Researcher: The target is an ArsC/Spx/MgsR family protein from Streptomyces, possibly one domain of it, and the binder is an 81-residue minibinder. These are the two starting sequences.
Target: MEIWINPACSKCRSALTLLDAEGADYTVRRYLEDVPSEDEIREVLGRLGLEPWDITRTSDALAKETGVRDLPREETDGARARWIAHLAAHPKLIQRPIITAEDGTAVVARSEEAVRDALLRSGGAGRE
Starting binder: SVEEKIFEYDPLIDQLLYEVVDAGIKISSEEMEEIVKEMIKKGHTKEHLIKLIKYAKENPEELKKYKNPSELLDLFLKILQ

Here is the predicted structure of the unmutated complex.
Amino acid sequence: MEIWINPACSKCRSALTLLDAEGADYTVRRYLEDVPSEDEIREVLGRLGLEPWDITRTSDALAKETGVRDLPREETDGARARWIAHLAAHPKLIQRPIITAEDGTAVVARSEEAVRDALLRSGGAGRE
Amino acid sequence: SVEEKIFEYDPLIDQLLYEVVDAGIKISSEEMEEIVKEMIKKGHTKEHLIKLIKYAKENPEELKKYKNPSELLDLFLKILQ
Repeated sequence: MEIWINPACSKCRSALTLLDAEGADYTVRRYLEDVPSEDEIREVLGRLGLEPWDITRTSDALAKETGVRDLPREETDGARARWIAHLAAHPKLIQRPIITAEDGTAVVARSEEAVRDALLRSGGAGRE
Repeated sequence: SVEEKIFEYDPLIDQLLYEVVDAGIKISSEEMEEIVKEMIKKGHTKEHLIKLIKYAKENPEELKKYKNPSELLDLFLKILQ
């Protein structure tokens, strides 16, 4: 189980606290330091079953400043590619935390239910 | 608890942030979350957040008068009276 973390995010800290309390094995990706490629973002979107605008923090002031709000939300390869390129260039706009479970699925883990679901999909505790 | 309500209200907090930033206020998600925590401590509910979202959509010029989180909290509390 891998979790994409921004330590400054309260939801990230809450997710880690819950995983630790459950004795979960996980690896941390500090995605602002180890920035995901466009291909990695595309892969994670596939595991999430989501569109790139679904994982973009469009509400934050940075989103307005960088112009992501002006990108079209069309279900075309071209539109998706523009959003994905934007997220790779501005990783702070990636919604967090994201947990990739051991079964190959992923969730945006911004609730206790979502964190527990990812844990169950990972077979629970048992990895070092 | 206040933290449980922050999780529950997250979609509404996000919508409110969008409208406030759209109106021209430079505020982070962390700052908006702190504002909403203070509102929850005062007994405000998710229905009050919905009212604020509507207000922000309809009154961007009034929002532009407020430049920092503490002033914005004062405005929100006034609107909800």
How does the binder sit before anything is edited?

Modeller: Two binder helices and the loop between them cover a site rich in positive charge. On helix 1, F7 packs against target K11, S14, R110 and S111, and D10 pairs with target K11 and R110. D14 hydrogen-bonds target S59, L17 and Y18 lie over S59, and Y18 also reaches target R69. V21 packs on target D60, A61 and K64, while D22 forms a salt bridge with R69. On helix 2, S29 bonds target R57 and D60, E30 pairs with target R96, and E33 engages target S10 and K11. Everything here is computed, structures and outcomes alike: a model judges the interface, and nothing has been measured. An edit joins the parent sequence only if predicted binding gets stronger.

Researcher: Take the mutant F7→P + D14→E + D22→T + I27→T. F7 packs on four target residues, D14 bonds S59, D22 holds K64 and R69, and loop residue I27 only grazes target A61. What happens?

Modeller: The combination is predicted to be strongly damaging, so the parent sequence stays as it is. The model finds no placement it trusts, which leaves no new contacts to read. Proline fits poorly inside a helix and may contribute, but four edits made together can't be separated.

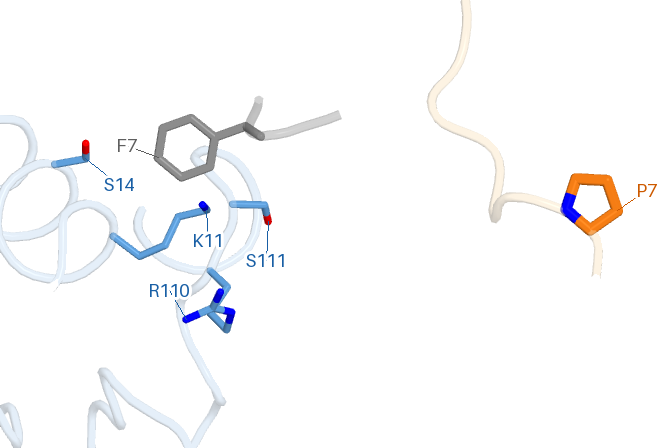
The F7→P edit laid onto the earlier pose, with the old side chain gray, the new one orange and target residues K11, S14, R110 and S111 blue. Each close-up shows one of several predicted models, with close polar atoms joined by dashes; the text goes by what most predictions agree on, which may be fewer bonds.

Researcher: Next, I6→V + D10→E + V21→M + S29→L. On helix 1, I6 brushes target K11, D10 pairs with K11 and R110, and V21 packs on D60, A61 and K64. On helix 2, S29 bonds target R57 and D60. How does this mutant do?

Modeller: Predicted binding is far weaker, and none of the edits is kept. Again the pose can't be trusted. D10→E keeps its negative charge, while S29→L swaps a small polar side chain for a larger greasy one, yet nothing here shows which edit matters.

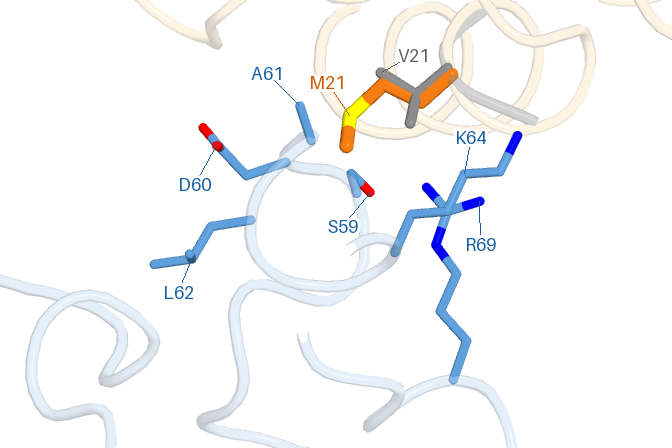
The V21→M edit laid onto the earlier pose, near target residues S59, D60, A61, L62, K64 and R69.

Researcher: Now a single edit, D22→Q, on helix 1. D22 has a salt bridge with target R69 and a backbone hydrogen bond to target K64. Is a neutral side chain enough?

Modeller: Not by this prediction: the edit is damaging, though less drastically than the two mutants before it, and D22 stays. Q22 still hydrogen-bonds R69, but the salt bridge and the K64 bond are gone. Binder E33 gains a salt bridge with target R110, which doesn't make up the difference. Losing the negative charge beside an arginine is a likely part of the cause.

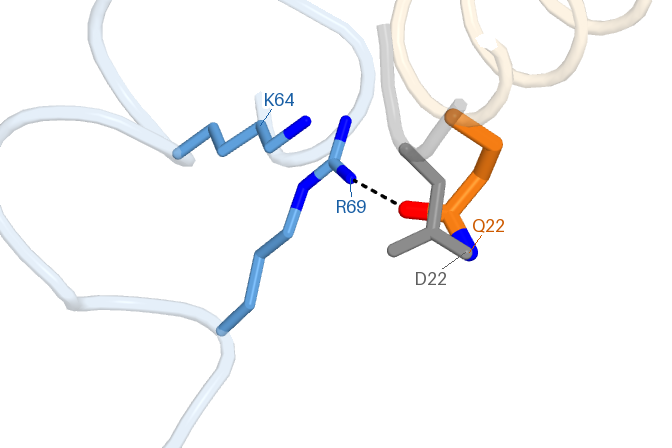
The D22→Q edit beside target residues K64 and R69.

Researcher: Consider F7→E + Y18→E + S29→E + E30→F. The first two replace helix 1 aromatics, F7 over K11, S14, R110 and S111 and Y18 over S59 and R69. The others sit on helix 2, where S29 bonds target R57 and D60, and E30 pairs with R96 while lying close to D60, a like charge. What does the model say?

Modeller: Weaker predicted binding, so the parent sequence is unchanged. The new contacts are unresolved. Two aromatic surfaces are lost and an acid is removed near R96; any of these could hurt, and the mutant can't say which does.

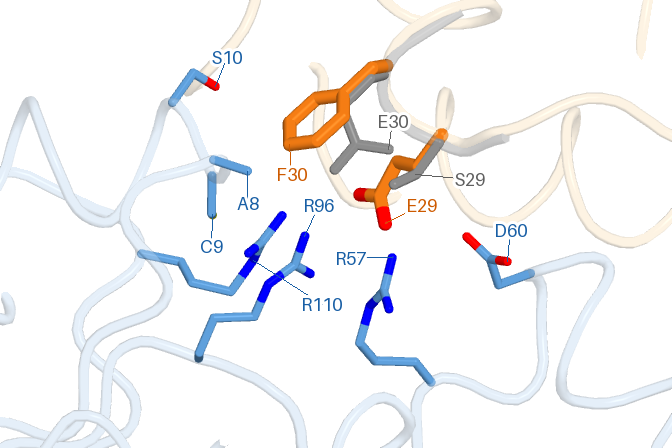
The S29→E and E30→F edits laid onto the earlier pose, near target residues A8, C9, S10, R57, D60, R96 and R110.

Researcher: What about F7→W alone? F7 packs on target K11, S14, R110 and S111 from helix 1.

Modeller: This edit is predicted to be advantageous, and W7 enters the parent sequence. W7 keeps K11, S14 and S111, gives up R110 and picks up target E112. Elsewhere, S29 loses its backbone bond to D60, and E30 no longer sits close to that acid. The larger aromatic surface probably covers this patch better.

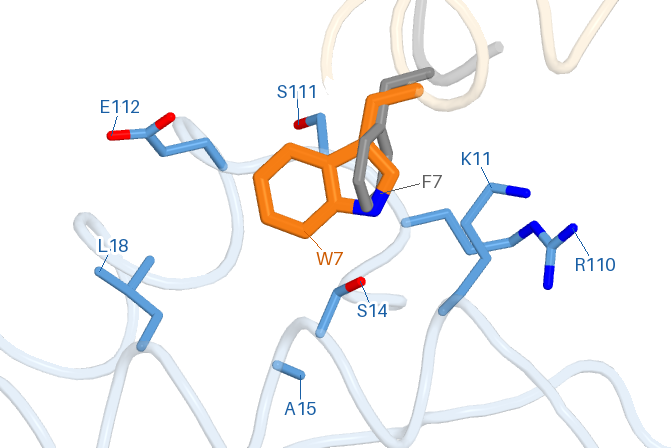
The F7→W edit among target residues K11, S14, A15, L18, R110, S111 and E112.

Researcher: Y18→E, by itself, puts an acid near a target arginine. Y18 packs on target S59 and R69 from the middle of helix 1. Does charge replace the ring?

Modeller: It doesn't appear to. The edit is predicted to be highly damaging, and Y18 remains. E18 still lies against S59 but loses R69, with no salt bridge in the modelled pose. The missing aromatic surface is the likeliest reason.

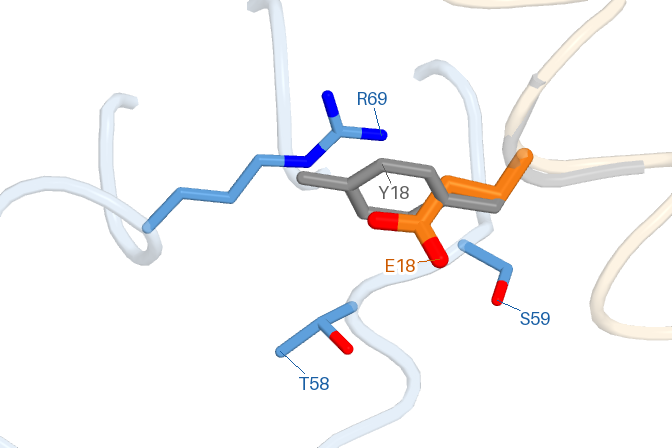
The Y18→E edit near target residues T58, S59 and R69.

Researcher: Another group: W7→E + D10→S + L17→F + K42→L. W7 packs on K11, S14, S111 and E112, D10 pairs with K11 and R110, and L17 packs on S59, all from helix 1. K42, on helix 2, has no steady target contact. What is the outcome?

Modeller: A large loss in predicted binding; all four are dropped. With no reliable pose, the contacts can't explain it. The mutant removes both the ring at 7 and the charge at 10, so either loss might be to blame.

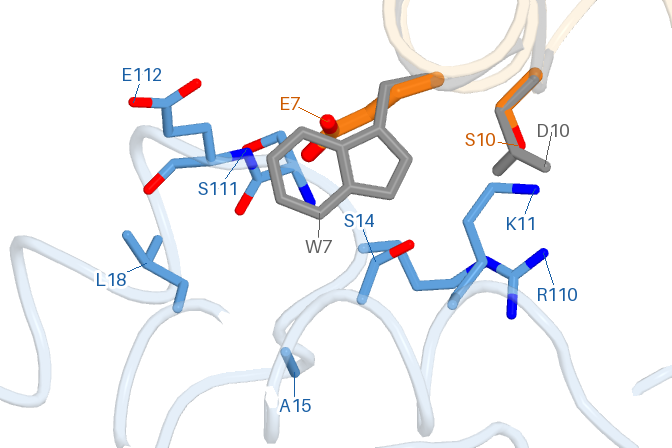
The W7→E and D10→S edits laid onto the earlier pose, near target residues K11, S14, A15, L18, R110, S111 and E112.

Researcher: Try V21→F. V21 sits on helix 1, packs on target A61 and K64, and makes a backbone hydrogen bond to K64. Would more greasy surface help?

Modeller: The prediction is strongly against it, and V21 stays. F21 has no dependable placement. A ring is much bulkier than valine, so lack of room near A61 and K64 is a reasonable guess, not something the contacts show.

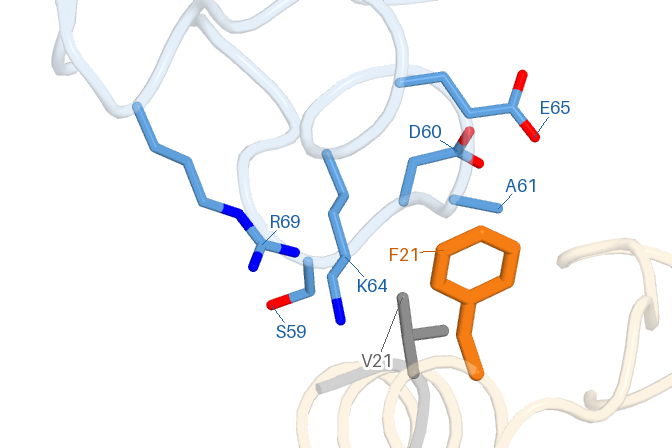
The V21→F edit near target residues S59, D60, A61, K64, E65 and R69.

Researcher: S29→G strips a side chain from the start of helix 2. In the current parent sequence, S29 hydrogen-bonds target R57. What does losing it do?

Modeller: Predicted binding is stronger, and G29 is carried forward. The R57 bond goes, but the backbone of G29 now bonds target D60. Nearby, I27 gains a backbone bond with target A61, and E30 gains a salt bridge with R57, though it again lies close to D60. With no side chain to accommodate, the backbone may approach more closely.

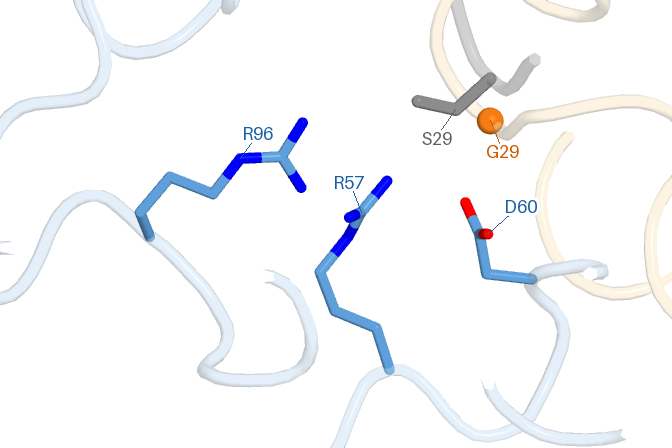
The S29→G edit near target residues R57, D60 and R96.

Researcher: And W7→E + D10→Q + Y18→L + G29→E? The helix 1 residues are W7 over K11, S14, S111 and E112, D10 paired with K11 and R110, and Y18 on S59 and R69. G29, on helix 2, bonds D60 through its backbone.

Modeller: Severely damaging, according to the prediction, and the parent sequence is kept. The new contacts can't be read. Two aromatics and an acid disappear, and E29 places a negative charge near acidic D60, so there are several suspects and no way to choose between them.

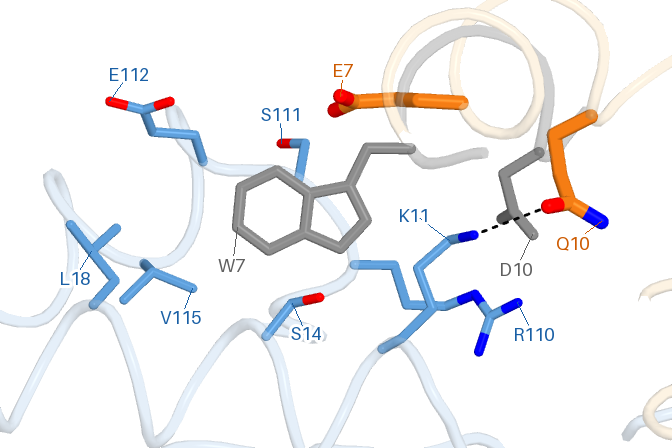
The W7→E and D10→Q edits near target residues K11, S14, L18, R110, S111, E112 and V115.

Researcher: K26→F is a lone edit in the loop. K26 makes only slight contact with target A61 and E65. Is the position free to change?

Modeller: Apparently not to phenylalanine: predicted binding is much weaker, and K26 stays. The model gives no trustworthy pose. K26's light contacts don't account for so large a drop, though losing a positive charge near acidic E65 may play a part.

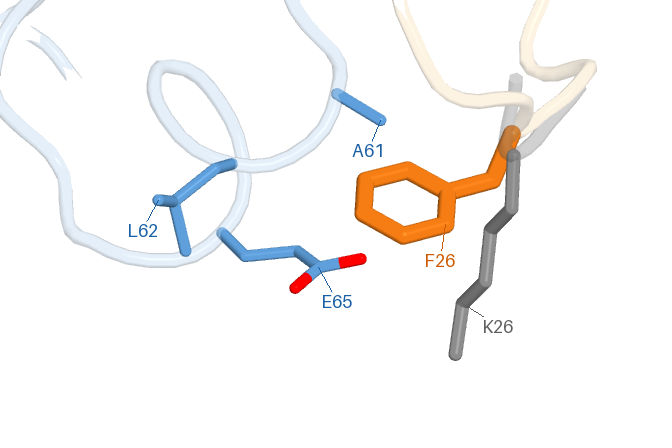
The K26→F edit laid onto the earlier pose, near target residues A61, L62 and E65.

Researcher: Then I6→K + W7→N + S28→R + E30→Q. I6 grazes target S10 and K11, W7 packs on K11, S14, S111 and E112, loop residue S28 just touches D60, and E30 on helix 2 pairs with R57 and R96.

Modeller: The mutant is predicted to fare far worse than the parent sequence, which is retained. No new contact is resolved. K6 brings positive charge toward K11, N7 removes the ring, and Q30 gives up a charge facing two arginines. Each is a plausible fault, none an isolated one.

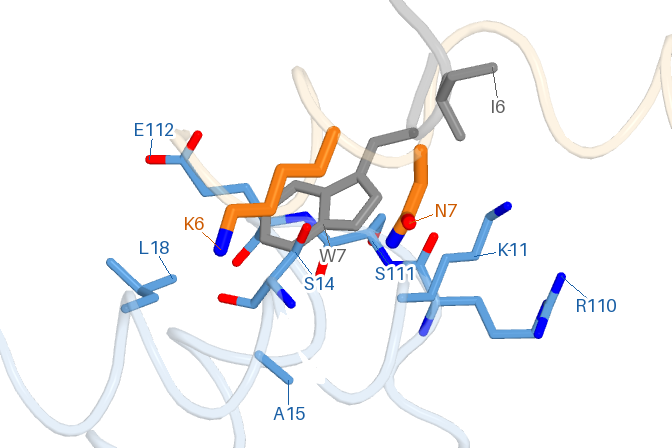
The W7→N and I6→K edits laid onto the earlier pose, near target residues K11, S14, A15, L18, R110, S111 and E112.

Researcher: The next mutant is Q15→E + Y18→W + S28→D + Y66→K. Y18 packs on S59 and R69 from helix 1, and S28 in the loop grazes D60. Q15 on helix 1 and Y66 in a distant loop have no steady target contact.

Modeller: Together they are predicted to be advantageous, and all four join the parent sequence. W18 keeps S59 and R69 and adds target T58; D28 forms a salt bridge with target K92. E15 and K66 still touch nothing steadily. D22 loses its salt bridge with R69, and E30 its one with R57. The wider ring and the new charge pair are the likeliest contributors, but no edit is tested alone.

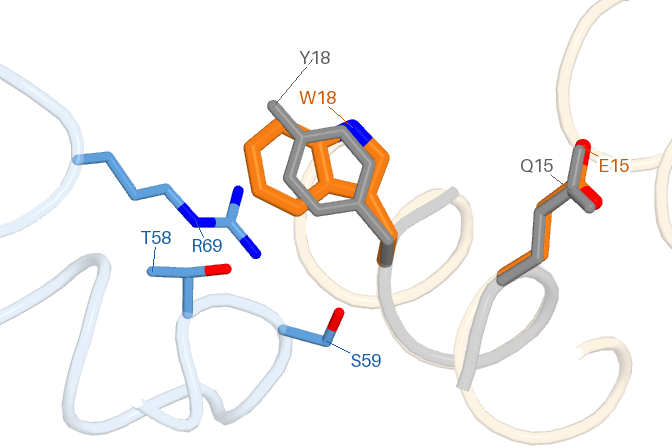
The Y18→W and Q15→E edits near target residues T58, S59 and R69.

Researcher: I25→L is a small change in the loop, where I25 barely meets target A61. Does it register?

Modeller: Hardly. The edit is predicted to be tolerated, with binding about level, so I25 is kept. L25 makes the same faint contact with A61. K26 loses a salt bridge with target E65, without visible cost. Similar size and greasiness probably explain the small effect.

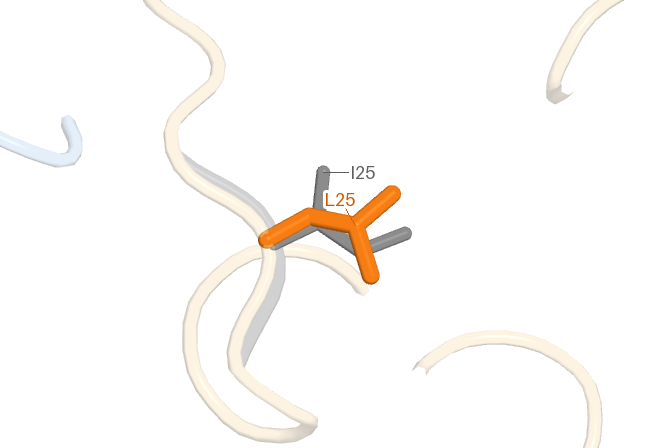
The I25→L edit, with no target residue close enough to be drawn.

Researcher: L17→I + V21→I + I27→T + E30→K mixes subtle and drastic edits. L17 packs on S59 and D60, and V21 on D60, A61 and K64. I27 shares a backbone bond with A61, and E30 pairs with R96 and packs on target A8.

Modeller: The result is a large predicted loss, and nothing is carried forward. The pose is unreliable. E30→K is the starkest change, setting a positive charge near R96, but its share of the damage is unknown.

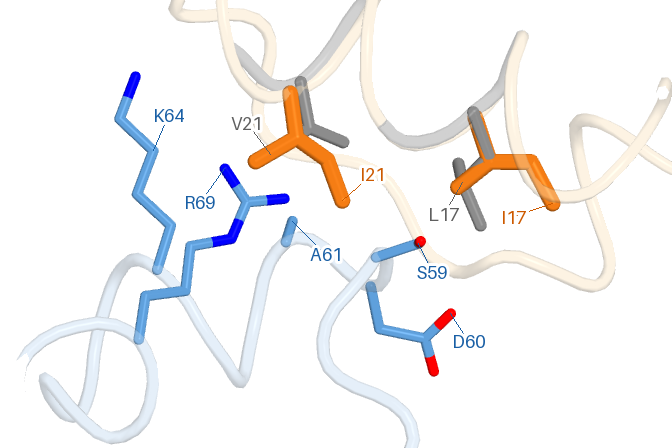
The V21→I and L17→I edits laid onto the earlier pose, near target residues S59, D60, A61, K64 and R69.

Researcher: K37→R keeps a positive charge on helix 2. K37 sits near target R13, a like charge. Any difference?

Modeller: Essentially none: it is predicted to be tolerated, and K37 stays. R37 lightly touches target S10. Since the charge is unchanged and the contact slight, a neutral outcome is unsurprising.

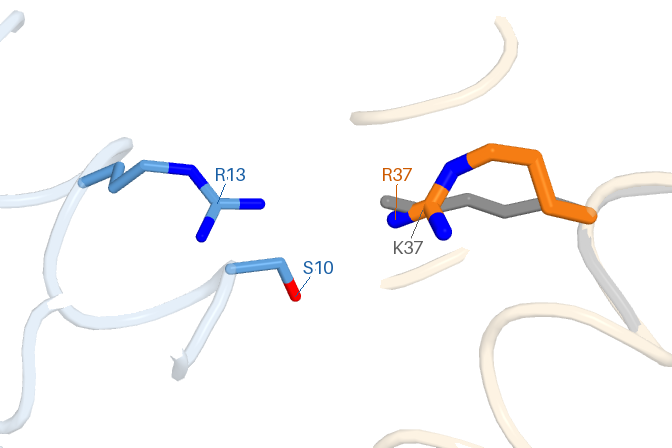
The K37→R edit near target residues S10 and R13.

Researcher: L17→F + D28→S + E30→P + E33→R touches three acids. L17 packs on S59 and D60, D28 pairs with K92, E30 with R96, and E33 with K11 while also bonding S10.

Modeller: Predicted binding falls sharply, and the parent sequence stands. No contacts can be trusted. Removing three negative charges from a positively charged surface, and putting arginine near K11, likely hurts, but the individual effects remain tangled.

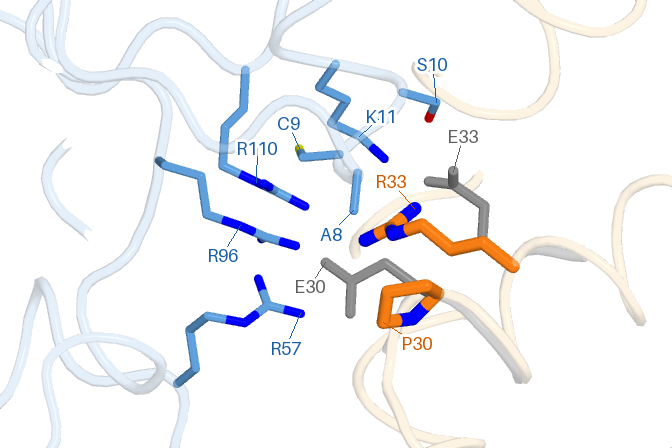
The E30→P and E33→R edits laid onto the earlier pose, near target residues A8, C9, S10, K11, R57, R96 and R110.

Researcher: What of W18→R + D22→E + I25→A + D28→L? W18 packs on T58, S59 and R69, D22 has its backbone bond to K64, I25 grazes A61, and D28 pairs with K92.

Modeller: This mutant is predicted to be severely damaging and is set aside. Here the contacts are legible. R18 merely grazes S59, A25 touches nothing steadily, and L28 only skims D60. E22 does regain a salt bridge with R69 but loses the K64 bond. D14, L17 and V21 each lose a contact too. Arginine at 18 faces a like charge in R69, a probable contributor among four edits.

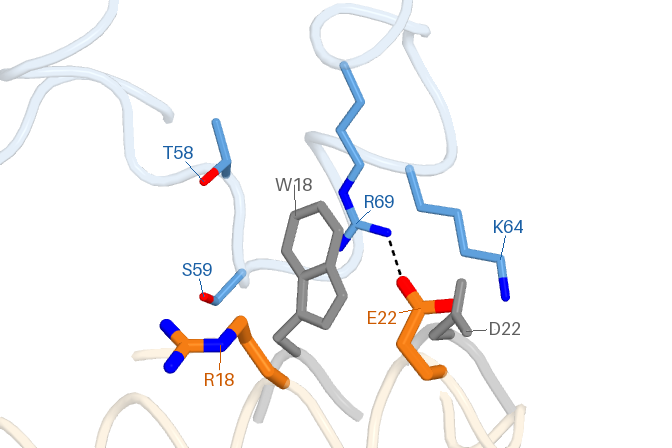
The W18→R and D22→E edits near target residues T58, S59, K64 and R69.

Researcher: Finally, D10→I, alone. D10 packs on K11 and forms salt bridges with K11 and R110 from helix 1. Can a greasy residue serve there?

Modeller: The model says no, by a wide margin, and D10 is retained. I10 finds no steady target contact, the whole pose shifts, and W7 loses K11, S14 and E112. Isoleucine can't replace an acid's charge pairing with lysine and arginine, which probably matters here.

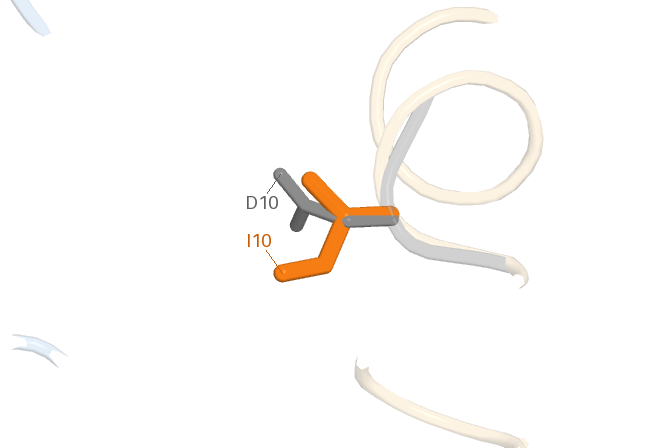
The D10→I edit, with the old binder laid onto the new pose and no target residue close enough to be drawn.

Researcher: Which sequence stands at the end, and how does it compare with the start?

Modeller: The parent sequence carrying F7→W, Q15→E, Y18→W, S28→D, S29→G and Y66→K is the overall best. Its predicted binding is far stronger than the starting design's, with a confident modelled interface. Whether it binds in reality is unknown.
Final binder: SVEEKIWEYDPLIDELLWEVVDAGIKIDGEEMEEIVKEMIKKGHTKEHLIKLIKYAKENPEELKKKKNPSELLDLFLKILQ

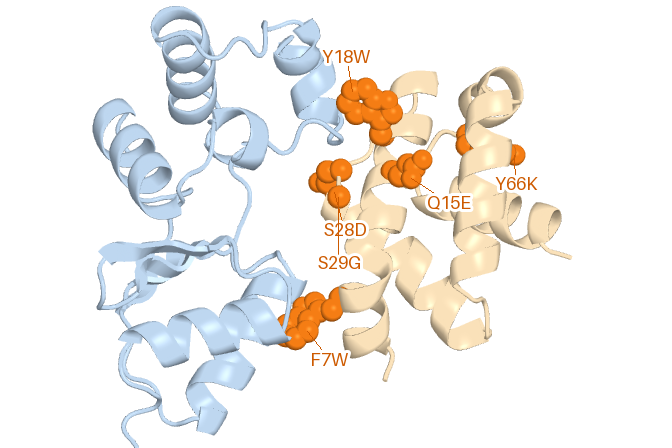
The whole final complex, with the target pale blue, the binder pale orange and the side chains that differ from the start shown as orange spheres.

Researcher: What, then, does this target want from a binder?

Modeller: The predictions favor a broad aromatic at 7, over target K11, S14, S111 and E112; tryptophan beats phenylalanine there in a direct comparison. They also favor an aromatic at 18, beside S59 and R69. Glutamate fails there alone, while tryptophan's advantage over tyrosine comes only within a group.

Acids suit the positive parts of the site. D10, facing K11 and R110, has the clearest support, since isoleucine alone is so costly. D22 is preferred over glutamine, though its salt bridge with R69 seems dispensable: the best design lacks it and keeps the backbone bond to K64. E30 near R96, E33 near K11 and D28 near K92 fit the same pattern, but their replacements are tested only in groups.

Size matters too. Valine at 21 is favored over phenylalanine, and glycine at 29 over serine, with larger residues at both appearing only in losing mutants. K26 should not become phenylalanine, whereas I25→L and K37→R are tolerated. What to avoid, then, is bulk at 21 and 29, and the loss of the aromatics at 7 and 18 or of the acid at 10.